# Designing a minibinder for a Leucobacter CinA family protein

The target is a CinA family protein from Leucobacter.

Target sequence: MTTSRLGQEVVSRATRLTARIAIAESLTGGMLTDAIVSIPGASHVLNGGIVAYDTSLKRTLLGVDAELLRRQGPVDREVAIQMAAGVRVACATPRTTSAAAPAEFGIATTGVAGPDPDPQTGQPAGTVWIAVAWDGGVECEELACSGDRAAVREATVVRALQLLHRVLEIVEYAAPHRACPDSRYAGGETVTADRGDPVP

Starting binder, 80 residues: MSEEVERAVEDLRIILKFFFKSTGVKSVSREVLERIVRNPERFREFLRDLKRELERDGSEEAKKLIKKVDRLLEKIEKSS

Predicted starting complex, target first:
Amino acid sequence: MTTSRLGQEVVSRATRLTARIAIAESLTGGMLTDAIVSIPGASHVLNGGIVAYDTSLKRTLLGVDAELLRRQGPVDREVAIQMAAGVRVACATPRTTSAAAPAEFGIATTGVAGPDPDPQTGQPAGTVWIAVAWDGGVECEELACSGDRAAVREATVVRALQLLHRVLEIVEYAAPHRACPDSRYAGGETVTADRGDPVP
Amino acid sequence: MSEEVERAVEDLRIILKFFFKSTGVKSVSREVLERIVRNPERFREFLRDLKRELERDGSEEAKKLIKKVDRLLEKIEKSS
Repeated sequence: MTTSRLGQEVVSRATRLTARIAIAESLTGGMLTDAIVSIPGASHVLNGGIVAYDTSLKRTLLGVDAELLRRQGPVDREVAIQMAAGVRVACATPRTTSAAAPAEFGIATTGVAGPDPDPQTGQPAGTVWIAVAWDGGVECEELACSGDRAAVREATVVRALQLLHRVLEIVEYAAPHRACPDSRYAGGETVTADRGDPVP
Repeated sequence: MSEEVERAVEDLRIILKFFFKSTGVKSVSREVLERIVRNPERFREFLRDLKRELERDGSEEAKKLIKKVDRLLEKIEKSS
């Protein structure tokens, strides 16, 4: 599935869910946010994106634990999870009231684009973590990307969209809907997915 | 009955692991997957979508998972 088609599917599913997305980026530098912004209708589903490129901004903008960053560096499973969770809150927007509400979904990318390994940890170029966080769970994925800096960044965007699309699909299929006797009738209420147990 | 649902949730999780390339971290909660499994129409639709994606993939692992999807679809048919 192409980046454009993945972006269209993400916007379409989030629209049907009446769900908002927030994006935290590091190595991808805004490319993931742009992949969504470029799709007509994105303003109904995208709250915003934050590029926390310097490691310290993962703490100050996204609330990633300072000790975790010191011990594990910026490219780590738990760092990506906290970035995804943190960006939901950092990009909270007003909805039906003046009070801001967190985005229903957060997605994060962090990794070593290269050509050099991470200076703090020595992790090789192409090491990337992606995470999606929402009330119903957390999904994350480690990548070992091949190629140069541009290839690593592009592969990360594709996999991030695939992960987010899959999560949205699962949530859409799990969404409650009205008791409806006609199976040929595709209409129905679009509802926000109910929370599952919180994921730390 | 609860045993049937548990097995279907675990089978669905195995199929989804293929698409997530999971590295052993937390995944979609059991409660979310259970909502899908407990709605046969939604479960059937989701399995059909996953099957189409597995068919596009074409790998040997995807072919094995298609067999698992087909068994689940058969169970839904028999339980209807």

All structures and binding changes described here are computed predictions, not measurements.

## The first two helices and the loop between them

Problem: Does the variant carrying F19Y and E31D bind better than its parent, the starting design?

Solution: No, predicted binding declines sharply. In the parent, F19 on helix 1 rests against the target's R166, while E31 on helix 2 has no lasting contact. The variant cannot be placed reliably on the target, so neither mutation can be singled out.

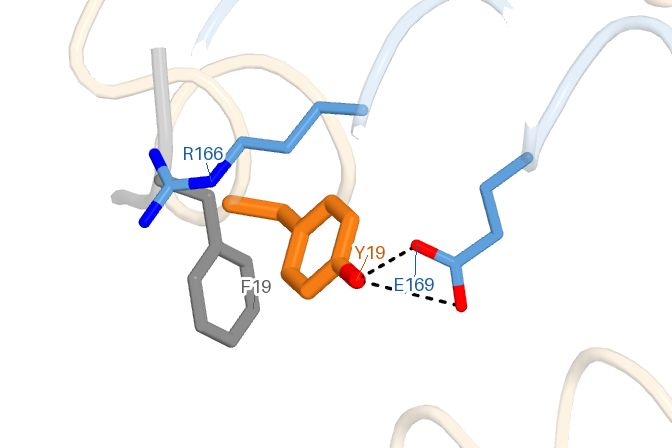
F19Y is shown near target R166 and E169, with the old side chain gray, the new one orange and the target's residues blue. The close-ups each come from a single predicted structure, whose polar contacts are dashed; a bond that most other predictions lack is treated as absent in the text.

Problem: Would R35Y outcompete the parent for the target?

Solution: No, it is predicted to lose by a wide margin. The binder's R35, on helix 2, lies against target A174, and with tyrosine no convincing complex forms. The site may suit a flexible, positive side chain better than a rigid ring.

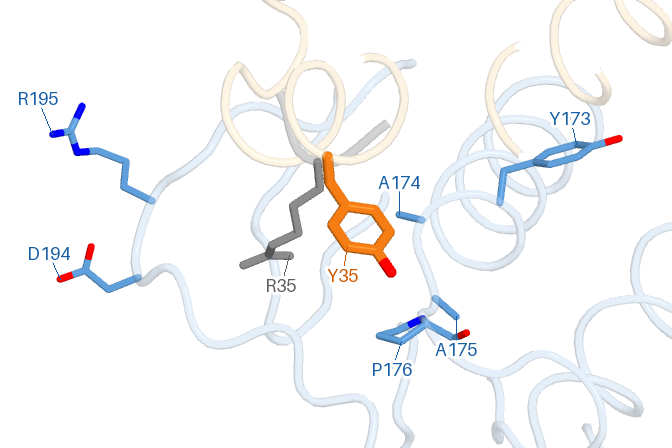
R35Y is shown with target Y173, A174, D194 and R195.

Problem: Do R35H and E41R together reduce the binder's hold?

Solution: Yes, the modelled hold is greatly reduced. In the parent, R35 meets target A174, and E41 on helix 3 only grazes target S183. The variant has no dependable bound position, which fits a preference for arginine at 35, although E41R may contribute.

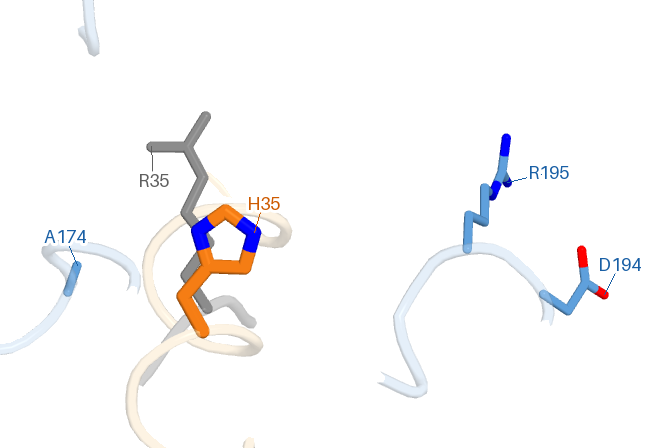
R35H is shown with target A174, D194 and R195.

Problem: Should we expect S27D to boost binding?

Solution: No, expect a decline. The binder's loop residue S27 brushes target V138 and E139, whereas aspartate keeps only the faint contact with V138. One plausible reason is that its negative charge sits poorly near the acidic E139.

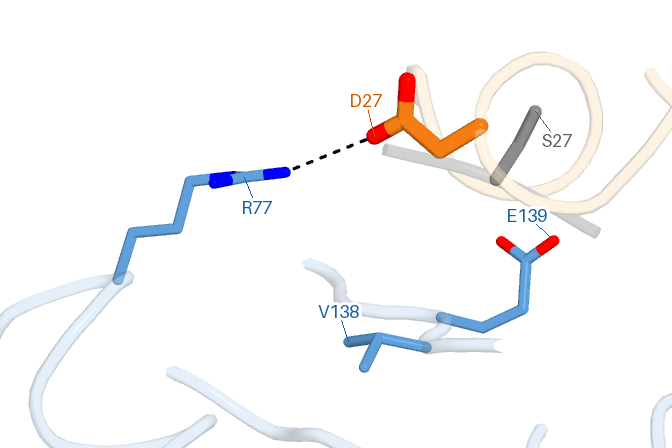
S27D is shown with target R77, V138 and E139.

Problem: Which binds more strongly, the parent or a variant with L16A, L33H and N39D?

Solution: The parent is predicted to be far stronger. Its L16, on helix 1, presses on target I170, while its L33 and N39 lightly touch target I170 and H177, respectively. The variant finds no settled pose. Thinning the nonpolar cover over I170 could be responsible, but the three effects cannot be separated.

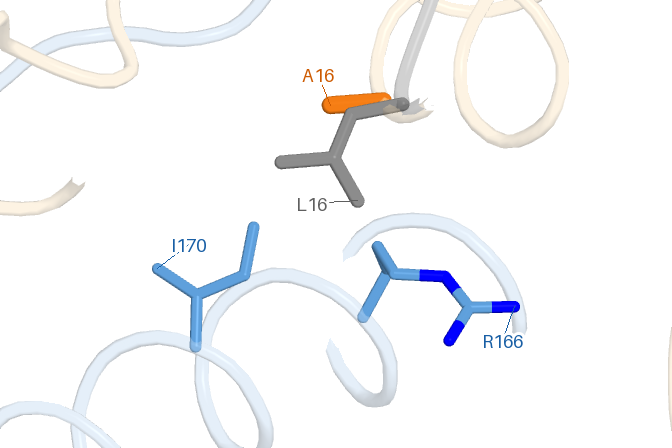
L16A, laid onto the parent's pose, is shown with target R166 and I170.

Problem: Does combining K21L, E31Y and E53A improve on the parent?

Solution: No, computed binding falls steeply. The parent's loop residue K21 leans on target E141, its E53 on helix 3 forms a salt bridge with target R166, and its E31 has no steady partner. Removing complementary charges may hurt, but the variant yields no trustworthy complex in which to check.

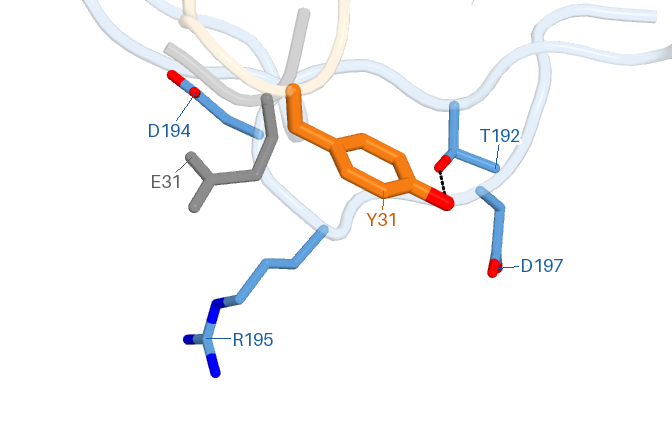
E31Y is shown with target T192, D194, R195 and D197.

## The surface around target R166 and E169, and the nearby strand

Problem: Would D49H outcompete the parent?

Solution: Yes, it is predicted to win by a wide margin, and it becomes the new parent. On binder helix 3, D49 hydrogen-bonds to target Y173 but sits close to another negative charge, target E169. Histidine instead lies against E169 and hydrogen-bonds to it, so the gain probably comes from turning repulsion into a favorable contact. Elsewhere, binder S27 gains a backbone hydrogen bond with target V138 and binder V32 reaches target P200, while binder E45 eases away from Y173.

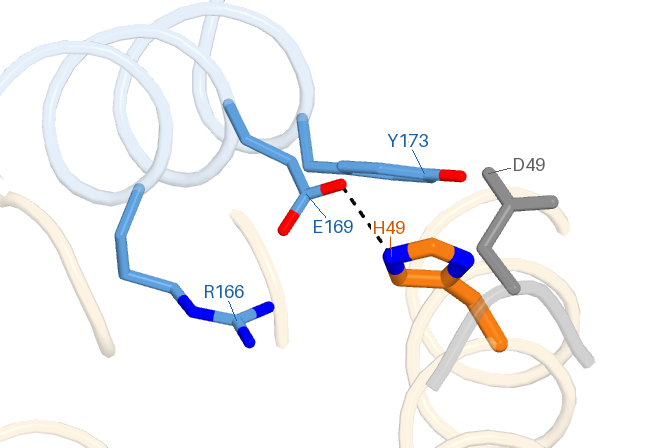
D49H is shown with target R166, E169 and Y173.

Problem: Do S27L and E45M loosen the hold of this new parent?

Solution: Yes, the predicted hold is much weaker. Binder position 27 trades its backbone bond with target V138 for one to target E139, while position 45 only skims target Y173 before and after. These small shifts do not explain so large a loss.

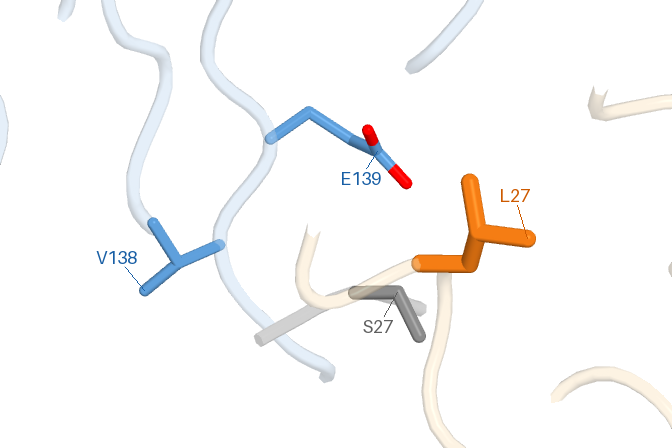
S27L is shown with target V138 and E139.

Problem: Is F19N likely to boost binding?

Solution: No, expect a large decline. The binder's F19 lies against target R166, whereas asparagine gives this up and makes a backbone hydrogen bond to target R159. Neighboring binder F20 also loses its packing with target E139 and I170. A small polar side chain probably cannot replace the ring's broad surface, despite some new contacts elsewhere.

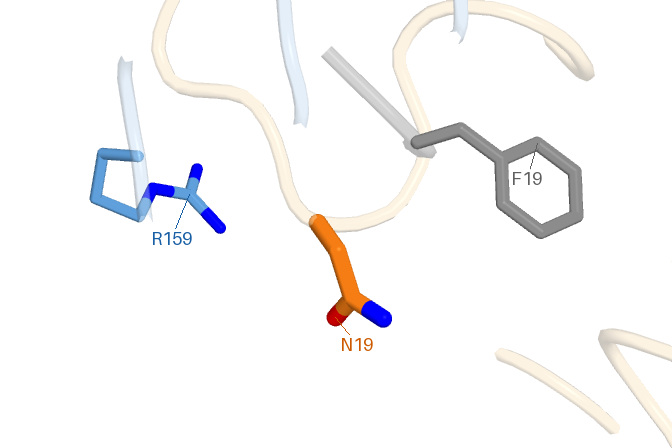
F19N is shown with target R159, the parent binder laid onto the variant's pose.

Problem: Rank the F19H, V28A and I36L variant against the parent: which binds more strongly?

Solution: The parent does, by a large predicted margin. Binder H19 makes a backbone bond to target R166 in place of packing against it. In the loop, binder V28 touches target W134, E139 and I170, but alanine keeps only the W134 contact and a backbone bond to E139. On helix 2, binder L36 preserves the contacts with target Y173 and A174. Lost packing at 19 and 28 is a reasonable suspect, though neither is tested alone here.

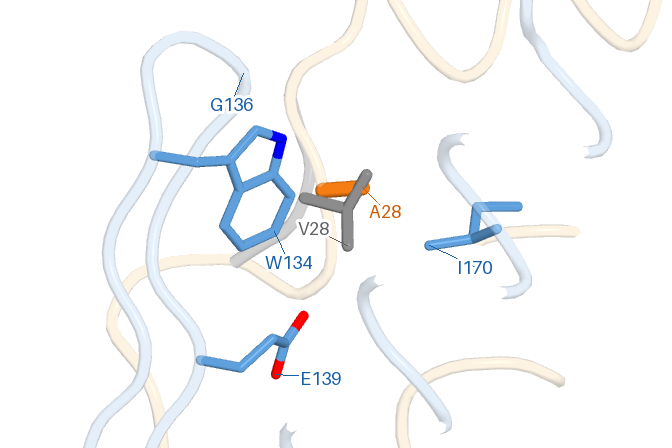
V28A is shown with target W134, G136, E139 and I170.

Problem: Does E53F improve binding over the parent?

Solution: No, modelled binding declines. Binder E53 pairs with target R166 but also lies near the like-charged target E169. Phenylalanine removes both charge interactions and rests on R166, while binder F46 loses contact with E169. The new packing apparently does not repay what is lost.

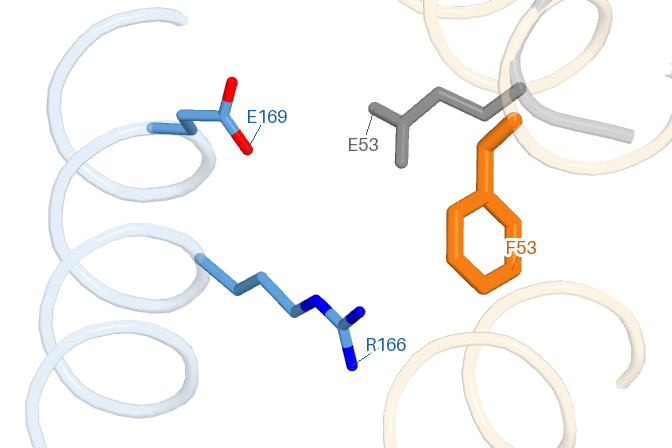
E53F is shown with target R166 and E169.

Problem: Would a variant with G24I and L50D outcompete the parent?

Solution: No, it is expected to lose heavily. The parent's G24, in the loop, and L50, on helix 3, make only glancing contact with target R77 and R166, respectively, and the variant has no reliable pose. Those contacts explain little. Losing a flexible glycine or charging a nonpolar position might disturb the binder's own shape.

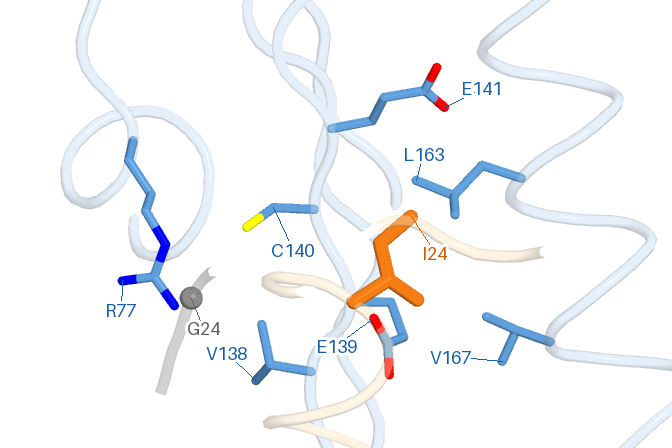
G24I, laid onto the parent's pose, is shown with target R77 and V138 through E141.

## The end of helix 1, the loop and helix 2

Problem: Do F20Y and S27Q reduce the binder's hold?

Solution: Yes, the computed hold drops greatly. Binder F20 nestles among target E139, L163, R166 and I170, and tyrosine keeps all but I170. Binder Q27 retains the backbone bond with target V138, while binder V32 leaves target P200. The added hydroxyl may fit poorly in a partly nonpolar site, although S27Q could share the blame.

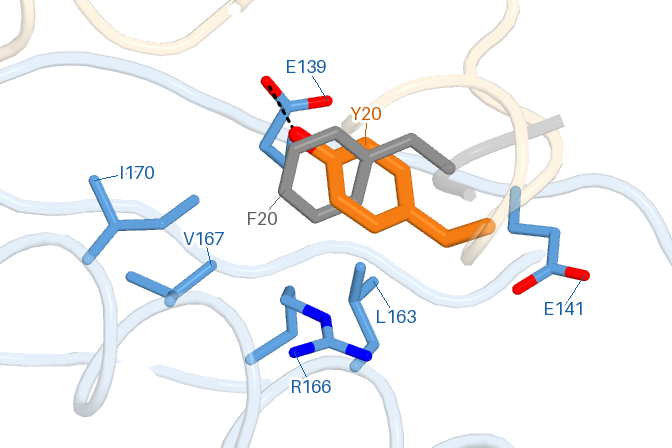
F20Y is shown with target E139, L163, R166 and I170.

Problem: Should we expect a boost from K21Q with R35D?

Solution: No, a steep decline is predicted. In this parent, K21 only brushes target E141 and R159, but R35 touches target A174 and forms a salt bridge with target D197. Aspartate at 35 would plausibly repel D197, though the variant gives no credible complex and K21Q may also matter.

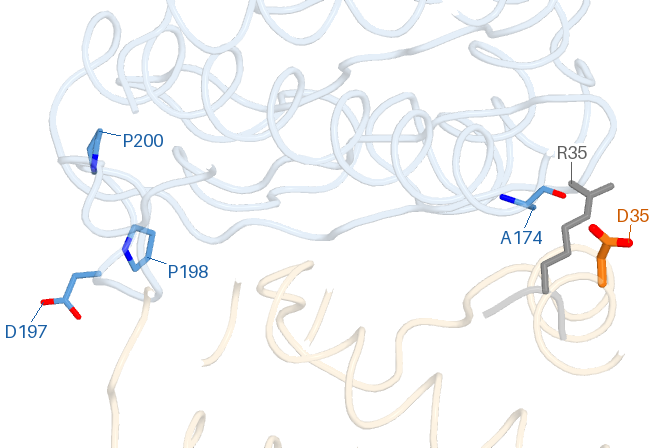
R35D is shown with target A174, D197, P198 and P200.

Problem: Which binds more strongly, K26I or the parent?

Solution: Neither; they are predicted to be about equal, and the parent is kept. The binder's loop residue K26 rests on target V138, while isoleucine rests on target E139. Binder S22 gains a hydrogen bond to the backbone of target E142, but binder S27 loses its bond with V138, and binder V32 parts from target G136 and P200. The loop seems able to exchange some contacts at little cost.

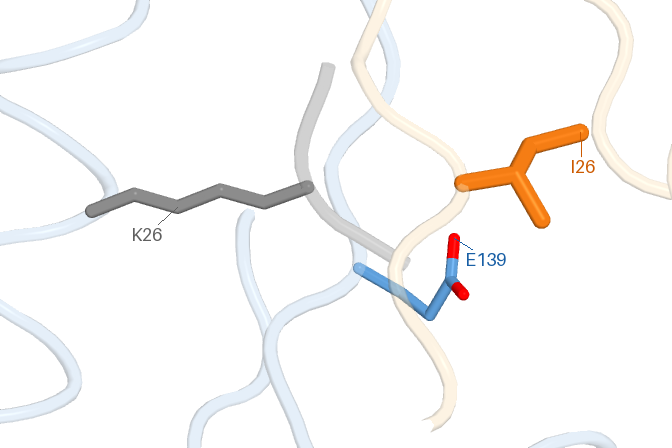
K26I is shown with target E139, the parent binder laid onto the variant's pose.

Problem: Does the variant with F19W and S22N bind better than the parent?

Solution: No, predicted binding is much poorer. Binder W19 keeps contact with target R166, adds a backbone bond to it and reaches target I170. Binder position 22 remains at the fringe of target E139 and C140. However, binder V28 stops packing against E139, and binder V32 leaves target G136 and P200. The larger ring may displace its neighbors, though the effect of S22N is not separated.

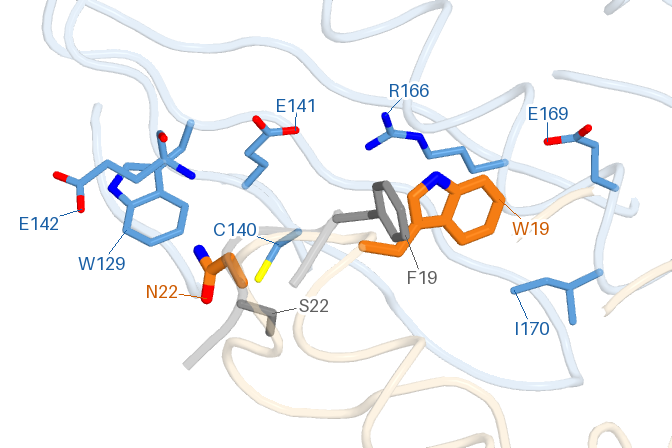
F19W and S22N are shown with target residues including C140, R166, E169 and I170.

Problem: Would F20L with V28M outcompete the parent?

Solution: Yes, this variant is predicted to win, and both mutations join D49H in the parent. Binder L20 keeps the contacts with target E139, R166 and I170 but gives up target L163. Binder M28 retains valine's contacts with target W134, E139 and I170 and adds a backbone bond with target V138. Binder S22 also gains a hydrogen bond to E139. Since both mutated positions meet I170, a smaller side chain and a longer, flexible one may share that surface well, but the credit belongs to the pair.

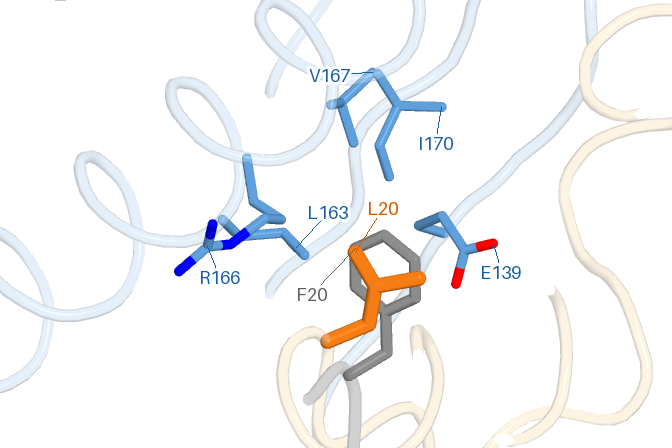
F20L is shown with target E139, L163, R166 and I170.

Problem: Do F19Y, S27G and V32F together reduce the hold?

Solution: No, the modelled hold becomes firmer, and all three are kept. Where binder V32 meets target G136, phenylalanine also reaches the nonpolar target residues W134, I170, V171 and A174. Binder Y19 stays against target R166, adding a backbone bond to it and a hydrogen bond to target E169. Binder G27 pairs with the backbone of target V138, which the parent's serine only brushes. Binder L20 gains target L163, while binder E53 loses its salt bridge with R166.

Fuller nonpolar burial and new hydrogen bonds plausibly outweigh the losses, though no single mutation can be credited. F19Y also appears in the much weaker variant with E31D, so a poor combination need not rule out each of its members.

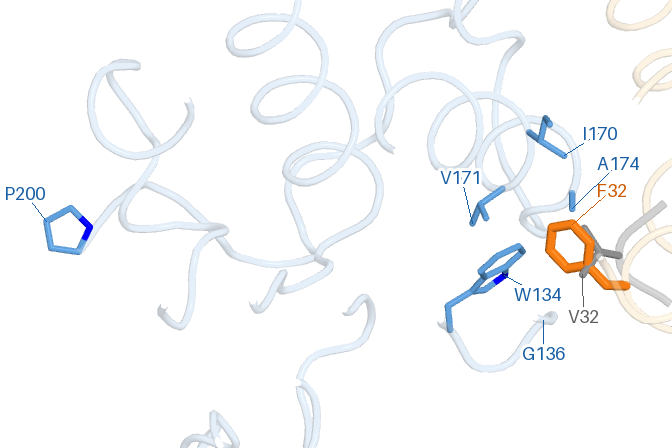
V32F is shown with target W134, G136, I170, V171 and A174.

## The whole interface

The best design carries F19Y, F20L, S27G, V28M, V32F and D49H. It has a confidently modelled interface and is predicted to bind far better than the starting design.

Final sequence: MSEEVERAVEDLRIILKFYLKSTGVKGMSREFLERIVRNPERFREFLRHLKRELERDGSEEAKKLIKKVDRLLEKIEKSS

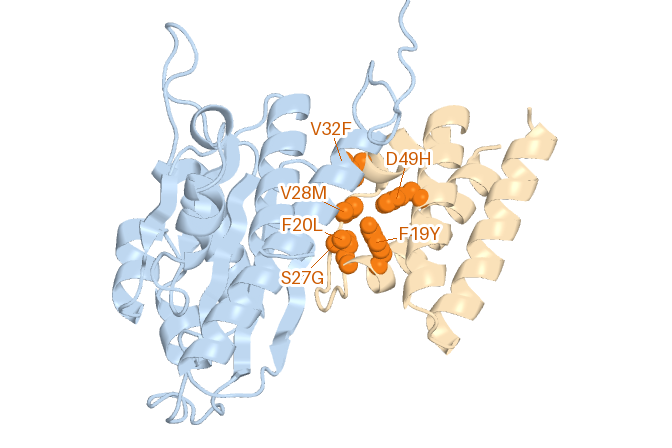
The final complex is shown with the target pale blue, the binder pale orange and the side chains that differ from the start as orange spheres.

The predictions favor a nonpolar cluster around target I170, supplied by binder L16, L20, M28, F32 and F46. Of these, M28 and F32 also cover target W134, while binder I36 and F46 lie against target Y173. Beside this cluster, the binder's loop follows the edge of a target strand, with T23, G27, M28 and S29 making backbone hydrogen bonds to target C140, V138, E139 and G136, respectively.

Near target E169, the predictions favor hydrogen-bonding partners. Histidine in place of aspartate at binder position 49 is the only gain traced to a single mutation. Binder position 19 does best with phenylalanine or tyrosine against target R166, and position 35 with arginine beside target A174.

Single mutations argue against an acid at binder position 27 or 49, asparagine at 19, tyrosine at 35 and phenylalanine at 53. With less certainty, because the mutations come in groups, the predictions also disfavor alanine at 16 or 28, histidine or tryptophan at 19, tyrosine at 20, and histidine or aspartate at 35.